Edits to an antibody Fv against a Eubacteriales helix-turn-helix transcriptional regulator

The target is a helix-turn-helix transcriptional regulator from Eubacteriales, or possibly one domain of it.

Target sequence: MFPHIRSLREDRDLTQQQLADYLHISQATYSRYENGEMNIPNLTLKRLALFYNVSIDYLLEEEEDKT

Starting Fv, with VH and VL each numbered sequentially: VH: EVKLEESGGGLVQPGGSMKLSCATSGFTLSDYWIDWVRQSPEKGLEWVAEILTESLKYATYYAESVKGRFTISRDDSKRRVYLQMNTLRAEDTGIYYCTGQEPNQPAFLYWGQGTLVTVSA VL: DVVMTQTPLSLPVSLGNQASISCRSSQSLEEEGVDTYLHWYLQKPGQSPKLLIYKVSNRFSGVPDRFSGSGSGTDFTLKISRVEAEDLGVYFCSQGTLFPETFGSGTKLEIK

The predicted pose of the binder on its target:
């Protein structure tokens, strides 16, 4: 799960569909990326970094699960 | 002629530090995404780090195995790229290659000759 | 991470014969909004890897046309139609479609 990708979108009041449109993909595919259900395409990460004006490392910081 | 020439490798003890340098010529470094890729007999070829161009704010990212320990940087005016490696482990042993990618075309297009890093266990 | 599985790991072949190397990914490399960045590299003895084939089937500059790549989804193949002595070395596939970029384990081509 990539919490910064989700929070960047939510903090700007953007829908998953709006990000999907920007990236030229389906909303279902965007949702899988945001939820960490599949690997994020290399170039998609770079497009997101440009869109949000953040580092790629910031996008990829994961939330640690605690048991 | 495109050339990438790595230097700075050698023998280091676990927990030590080392800085690799990559001198480039024959292409406009500032137009290229630059990656470090390492090679070992046990793990084969392994992507390590990437630094993007100025237009993408020199964004960096790292393989999970090196995150927090390694820092990639570039100096386009000197035509050089660097890899600072801290808290080295035996698993970091290998030949380190400096590589070039064209923006938006993820492929390791240009490769240097490599520099050997040995972390004694 | 996407695991790239190459077969065979060692491939002895007679000069002039065809060689075929398989590369399979643990996840489809055909993704929405991006090209399929499946590549092949050759590492000759004592040298660094060099790009042979990019984006599945495109020969890099200077690569002889006896090299060809094909495939889709998770299954990709490199073929050498008439193996020459200069072709010996280790062949790697890689993928750049998905983050992070990953490599296959390599196939050592040996002249019989």
């Amino acid at each position: 799960m990539f919490p910064h990708i989700r929070s960047l979108r939510e903090d700007r009041d953007l829908t998953q569909q709006q990000l999907a449109d920007y990236l030229h993909i389906s909303q279902a595919t965007y949702s899988r990326y945001e939820n960490g259900e599949m690997n994020i395409p290399n170039l998609t990460l770079k497009r997101l970094a440009l869109f949000y004006n953040v580092s790629i490392d910031y996008l990829l910081e994961e939330e640690e699960d605690k048991t | 002629e495109v050339k990438l020439e790595e230097s700075g490798g050698g023998l280091v003890q676990p927990g030590g530090s080392m800085k690799l340098s990559c001198a480039t010529s024959g292409f406009t470094l500032s137009d290229y995404w630059i990656d470090w890729v390492r090679q070992s007999p046990e793990k084969g070829l392994e992507w390590v780090a990437e630094i993007l161009t100025e237009s993408l704010k020199y964004a960096t990212y790292y393989a999970e195995s090196v995150k927090g320990r390694f820092t990639i940087s570039r100096d386009d005016s000197k035509r050089r790229v660097y890899l600072q490696m801290n808290t080295l482990r035996a698993e970091d042993t290998g030949i380190y290659y400096c590589t070039g990618q064209e923006p938006n075309q993820p492929a390791f297009l240009y490769w240097g000759q490599g520099t050997l890093v040995t972390v004694s266990a | 991470d996407v695991v790239m599985t190459q077969t065979p790991l060692s491939l002895p072949v007679s000069l002039g014969n065809q060689a075929s190397i398989s590369c399979r990914s643990s996840q489809s490399l055909e993704e929405e909004g991006v090209d399929t960045y499946l590549h092949w590299y050759l590492q000759k003895p004592g040298q660094s890897p060099k790009l042979l084939i990019y984006k599945v089937s495109n020969r890099f500059s200077g690569v002889p046309d006896r090299f060809s790549g094909s495939g889709s989804g998770t299954d990709f193949t490199l073929k050498i139609s008439r193996v020459e002595a200069e072709d010996l070395g280790v062949y790697f596939c890689s993928q750049g479609t998905l983050f992070p970029e990953t490599f296959g384990s390599g196939t050592k081509l040996e002249i019989k």

All structures here, and all verdicts on whether an edit strengthens, weakens or maintains binding, come from computation rather than measurement.

The first candidate carries VL L98E, in CDR-L3, and ranks far worse than the starting design. The original leucine lies at the edge of contact with the target stretch N39, I40, P41 and N42. With glutamate, the complex cannot be modelled reliably, so the new contacts are unknown. One possible explanation is that this uncharged stretch offers nothing to compensate a partly buried carboxylate. The starting design remains the parent.

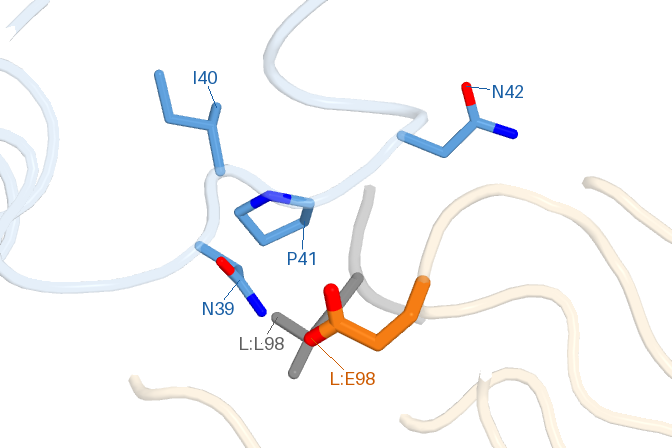
VL L98E beside target N39, I40, P41 and N42, with the old side chain in gray, the new one in orange and target residues in blue. In every panel, a dashed line is a polar contact in that particular model; only those that persist from model to model count as bonds in the text.

VH L56Y, in CDR-H2, is expected to enhance affinity greatly. Leucine rests against target L50 alone, whereas tyrosine lies across both K46 and L50 on the same target helix. The neighboring VH K57 also comes into contact with L50. A side chain with some polar character may suit this partly charged, partly apolar surface better than leucine does, although the wider contact is not necessarily the cause of the gain. This candidate becomes the parent.

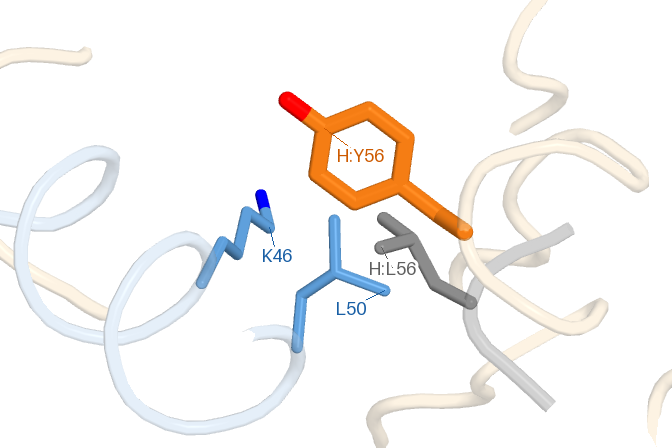
VH L56Y with target K46 and L50.

With VH N104Y, in CDR-H3, the candidate ranks far worse. The asparagine only grazes target L43, and the tyrosine ends up loosely beside target D21 as the Fv shifts on the target. VH W33 loses its contact with target L43, VH L52 with K46, and VH K57 with N53. The ring probably cannot be accommodated in the original arrangement, so an edit at a marginal position disturbs central contacts. The edit is dropped.

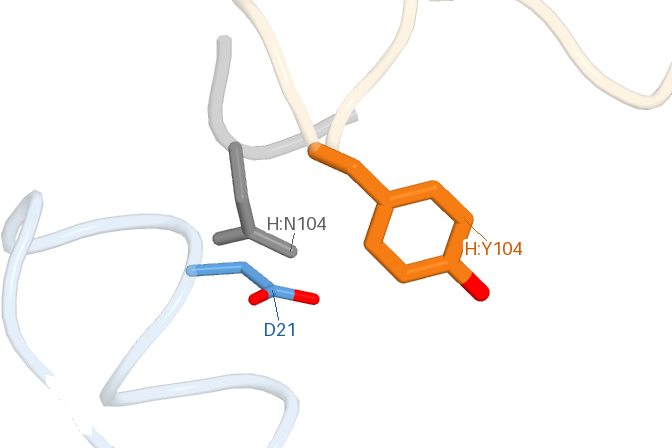
VH N104Y with target D21, the old binder superimposed on the new pose.

A large reduction in affinity is expected from VH P106K, also in CDR-H3. Proline sits against target L43. Lysine keeps that contact but brings its positive charge close to target K46, and the backbone hydrogen bond between VL G96 and target N42 disappears. Charge repulsion is a likely contributor, perhaps together with the loss of proline's constraint on the loop. The parent keeps P106.

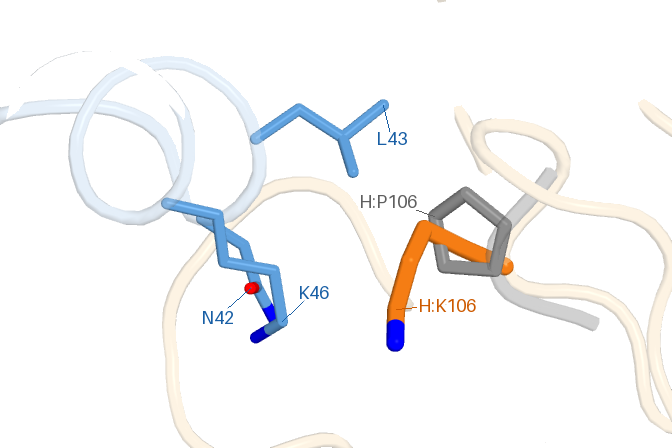
VH P106K with target N42, L43 and K46.

The candidate with VL G33I, in CDR-L1, ranks about level with the parent. Glycine makes only glancing contact with target H24 and I25, while isoleucine settles against both. The added contact brings no evident benefit, possibly because it is peripheral or because it is offset by the loss of glycine's backbone freedom. The edit is not carried forward.

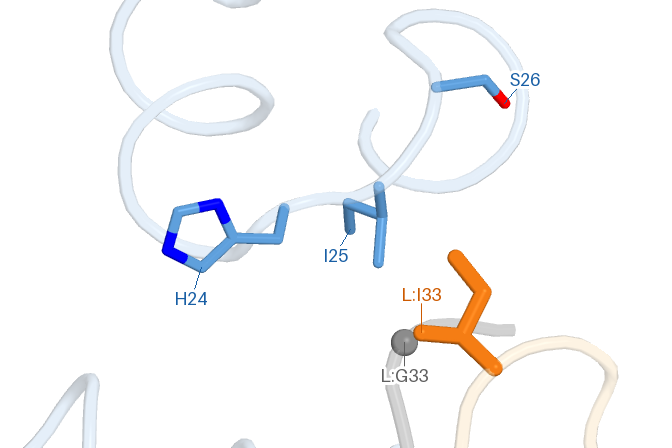
VL G33I with target H24, I25 and S26.

VH P106W ranks far worse than the parent. In place of proline's contact with target L43, tryptophan meets target Y22 and R47, and the Fv moves to a different pose. The contacts of VH W33 with target L43, VH Y56 with L50, and VH K57 with N53 are all lost. The indole appears too large for the space beside L43, and its new partners do not seem to make up for those given up. The parent is unchanged.

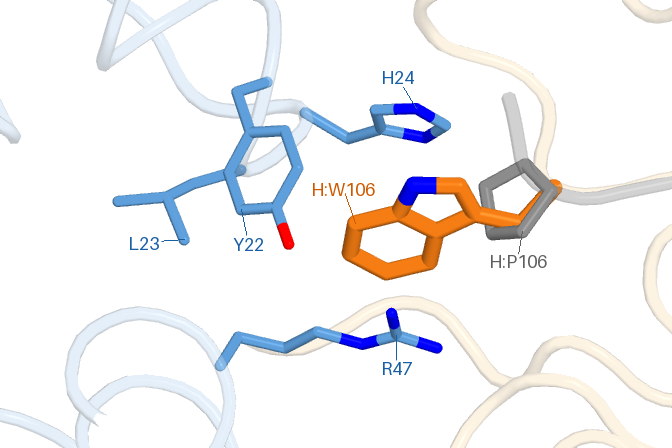
VH P106W with target Y22, L23, H24 and R47, the old binder superimposed on the new pose.

The edit VL F99L, in CDR-L3, is expected to enhance affinity. In the current parent, phenylalanine lies against target N42. Leucine retains that contact and adds one with target I56, while the framework residue VH Y61 loses its packing against target K46 in this model. The smaller, branched side chain may fit the apolar surface at I56 better than a flat ring does. The candidate takes over as the parent, now carrying VH L56Y and VL F99L.

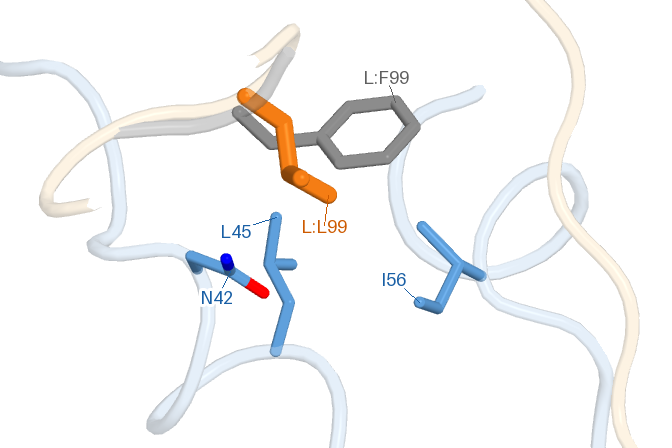
VL F99L with target N42, L45 and I56.

Next, VH P106V ranks worse. Valine contacts target L43 just as proline does, so the contacts do not account for the difference. The penalty is milder than with lysine or tryptophan, as might be expected of a compact, uncharged replacement. That all three fall short suggests that proline's ring matters in itself, perhaps by holding CDR-H3 in shape. Proline stays.

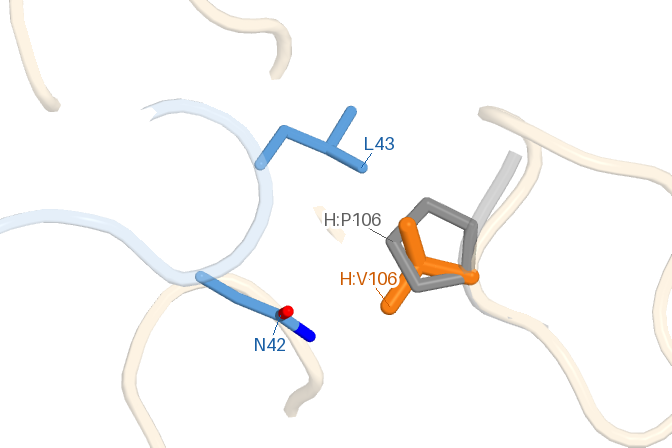
VH P106V with target N42 and L43.

For VL L98Y, the ranking is better than the parent's. Where leucine only skirts target residues N39 to N42, tyrosine lies firmly along N39, I40 and P41. VL E31, in CDR-L1, also gains contact with target Y33. Aromatic rings often pack well against proline and exposed peptide backbone, and the tyrosine probably covers this target loop more fully than leucine can, without introducing a charge. This candidate is the new parent.

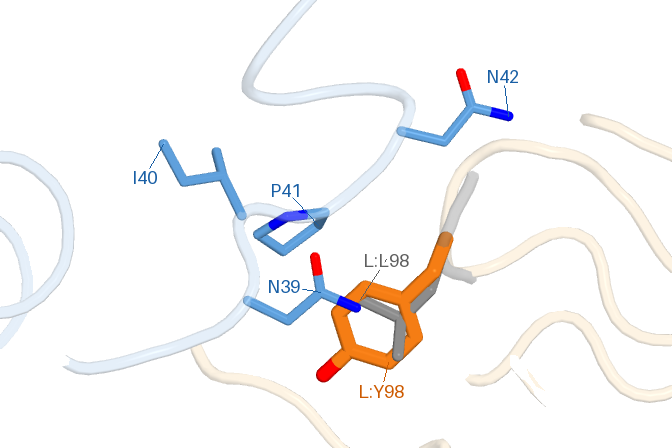
VL L98Y with target N39, I40, P41 and N42.

At the same position, VL Y98N is expected to reduce affinity. The close fit of tyrosine against target N39, I40 and P41 gives way to faint contact with N39, P41 and N42. VL E31 loses both its hydrogen bond to target Y33 and its packing against that ring. Taken with the leucine and glutamate variants, this suggests that the site rewards a broad, uncharged side chain, and that polarity alone is no substitute. The parent retains Y98.

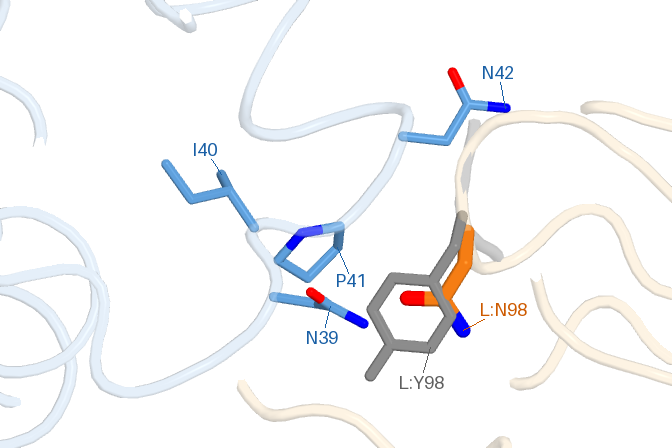
VL Y98N with target N39, I40, P41 and N42.

VH Y56E leaves the ranking essentially unchanged. Tyrosine spans target K46 and L50, whereas glutamate merely brushes L50, and VH K57 loses its own contact with L50. The contacts do not explain why so much can be given up at no apparent cost. A negative charge near target K46 and R47 might compensate, although no salt bridge from the glutamate is seen. An aromatic ring is evidently not essential here, but the parent keeps its tyrosine.

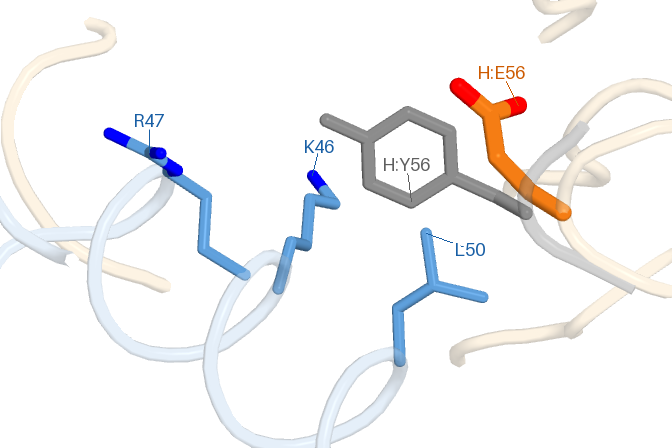
VH Y56E with target K46, R47 and L50.

With VH Y56W, predicted affinity is about that of the parent. Tryptophan preserves the contacts of tyrosine with target K46 and L50 and extends to R47. Elsewhere, the backbone of VL G33 gains a hydrogen bond to target R47, and VH K57 loses contact with N53. These changes may cancel. Tyrosine, glutamate and tryptophan all carry a polar group that the original leucine lacks, which could matter more here than contact area. The edit is not adopted.

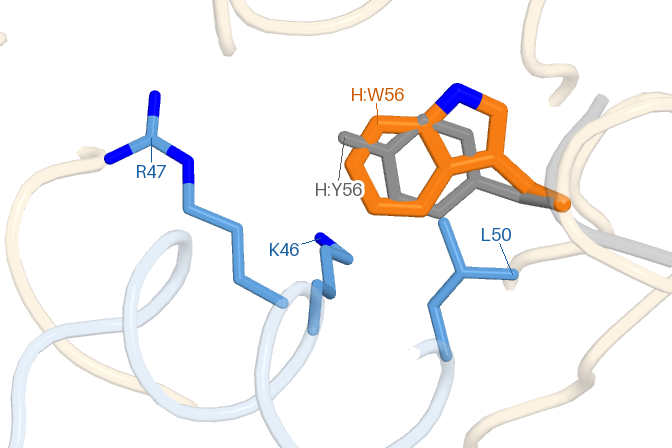
VH Y56W with target K46, R47 and L50.

VL Q27K, in CDR-L1, ranks much the same as the parent. Glutamine forms a hydrogen bond to target N39, while lysine simply rests against that residue. The bond seems to be worth little, as is common for polar contacts that compete with water at the rim of an interface. The parent keeps Q27.

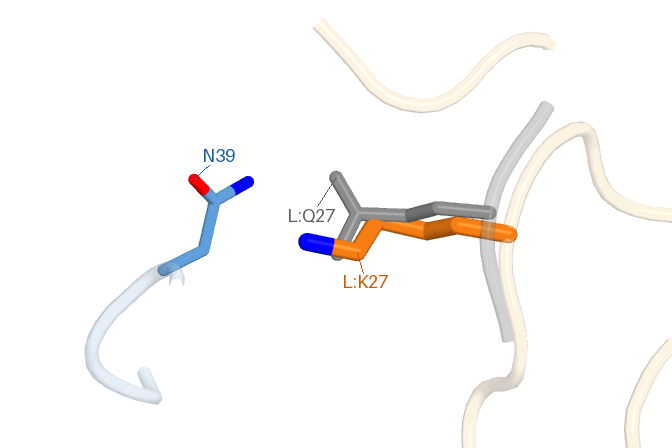
VL Q27K with target N39.

No appreciable change in affinity is expected from VH K57T, in CDR-H2. Lysine reaches target L50 and N53, whereas the shorter threonine is left only just within range of N53. The contacts made by this long, flexible side chain therefore appear dispensable. The parent stays as it is.

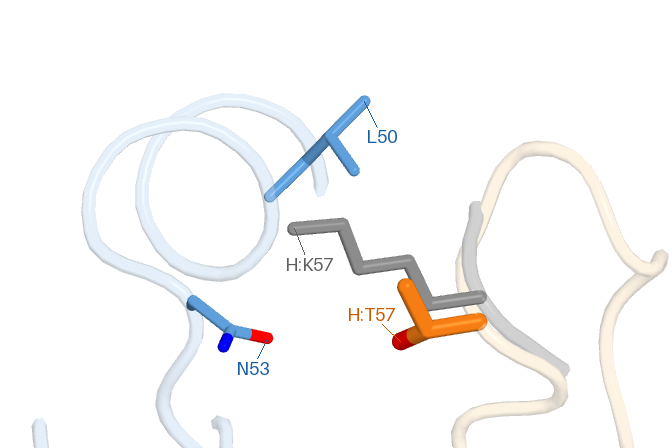
VH K57T with target L50 and N53.

The candidate with VL G96S, in CDR-L3, ranks on a par with the parent. Glycine and serine both form a hydrogen bond to target N42 through their backbone. Because that bond needs no side chain, a small addition is probably tolerated without contributing anything. The edit is not kept.

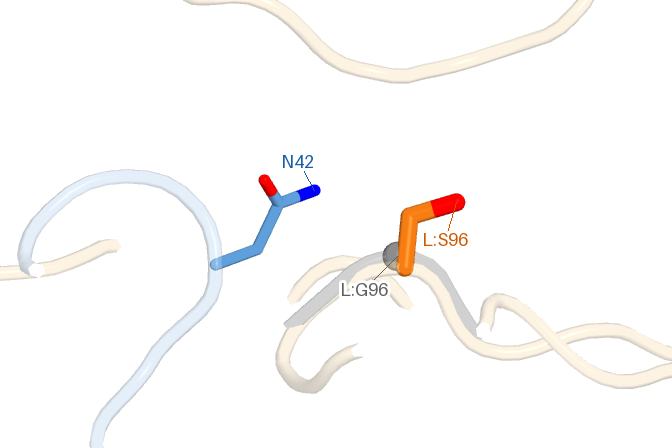
VL G96S with target N42.

The best design overall carries VH L56Y, VL L98Y and VL F99L. It ranks far better than the starting design, and its interface is predicted with confidence.

Final sequence: VH: EVKLEESGGGLVQPGGSMKLSCATSGFTLSDYWIDWVRQSPEKGLEWVAEILTESYKYATYYAESVKGRFTISRDDSKRRVYLQMNTLRAEDTGIYYCTGQEPNQPAFLYWGQGTLVTVSA VL: DVVMTQTPLSLPVSLGNQASISCRSSQSLEEEGVDTYLHWYLQKPGQSPKLLIYKVSNRFSGVPDRFSGSGSGTDFTLKISRVEAEDLGVYFCSQGTYLPETFGSGTKLEIK

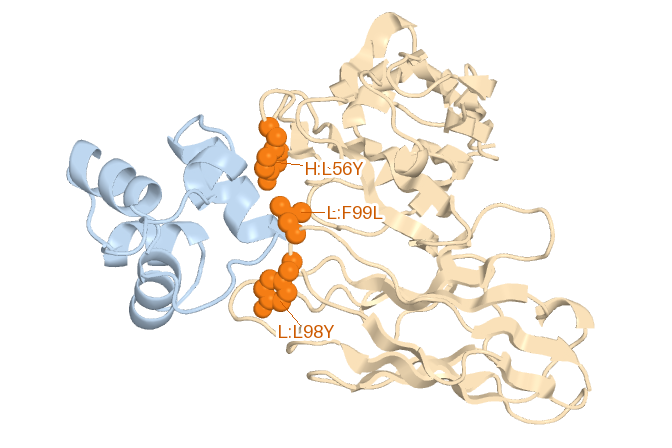
The whole final complex, with the target in pale blue, the binder in pale orange and the side chains that differ from the start as orange spheres.

The predictions favor a binder that covers the target helix running from N42 to L50 and the loop just before it. On the helix, target L43 is met by VH W33, VH P106 and VL Y37. Target K46 forms a salt bridge with VH E50 and is flanked by VH W33, L52, Y56 and Y61. Target N42 is held by backbone hydrogen bonds from VL G96 and T97. Further out, VL E31 forms a hydrogen bond to target Y33, VL E32 bonds to S26 and T29, and VH K67 pairs with D57. Many of these binder residues are never edited, so their importance is inferred from the models alone.

Among the edited positions, the predictions favor proline at VH 106, a broad uncharged ring such as tyrosine at VL 98 against target N39 to P41, and leucine over phenylalanine at VL 99 beside target I56. At VH 56, tyrosine is strongly favored over leucine, with tryptophan and glutamate serving about as well. VH 57 and VL 27, 33 and 96 accept the replacements tried without gain, so an extra contact is not in itself an improvement. The features to avoid are bulky aromatics at VH 104 and 106, which displace the modelled Fv, a positive charge at VH 106 near target K46, and an acidic or small polar side chain at VL 98.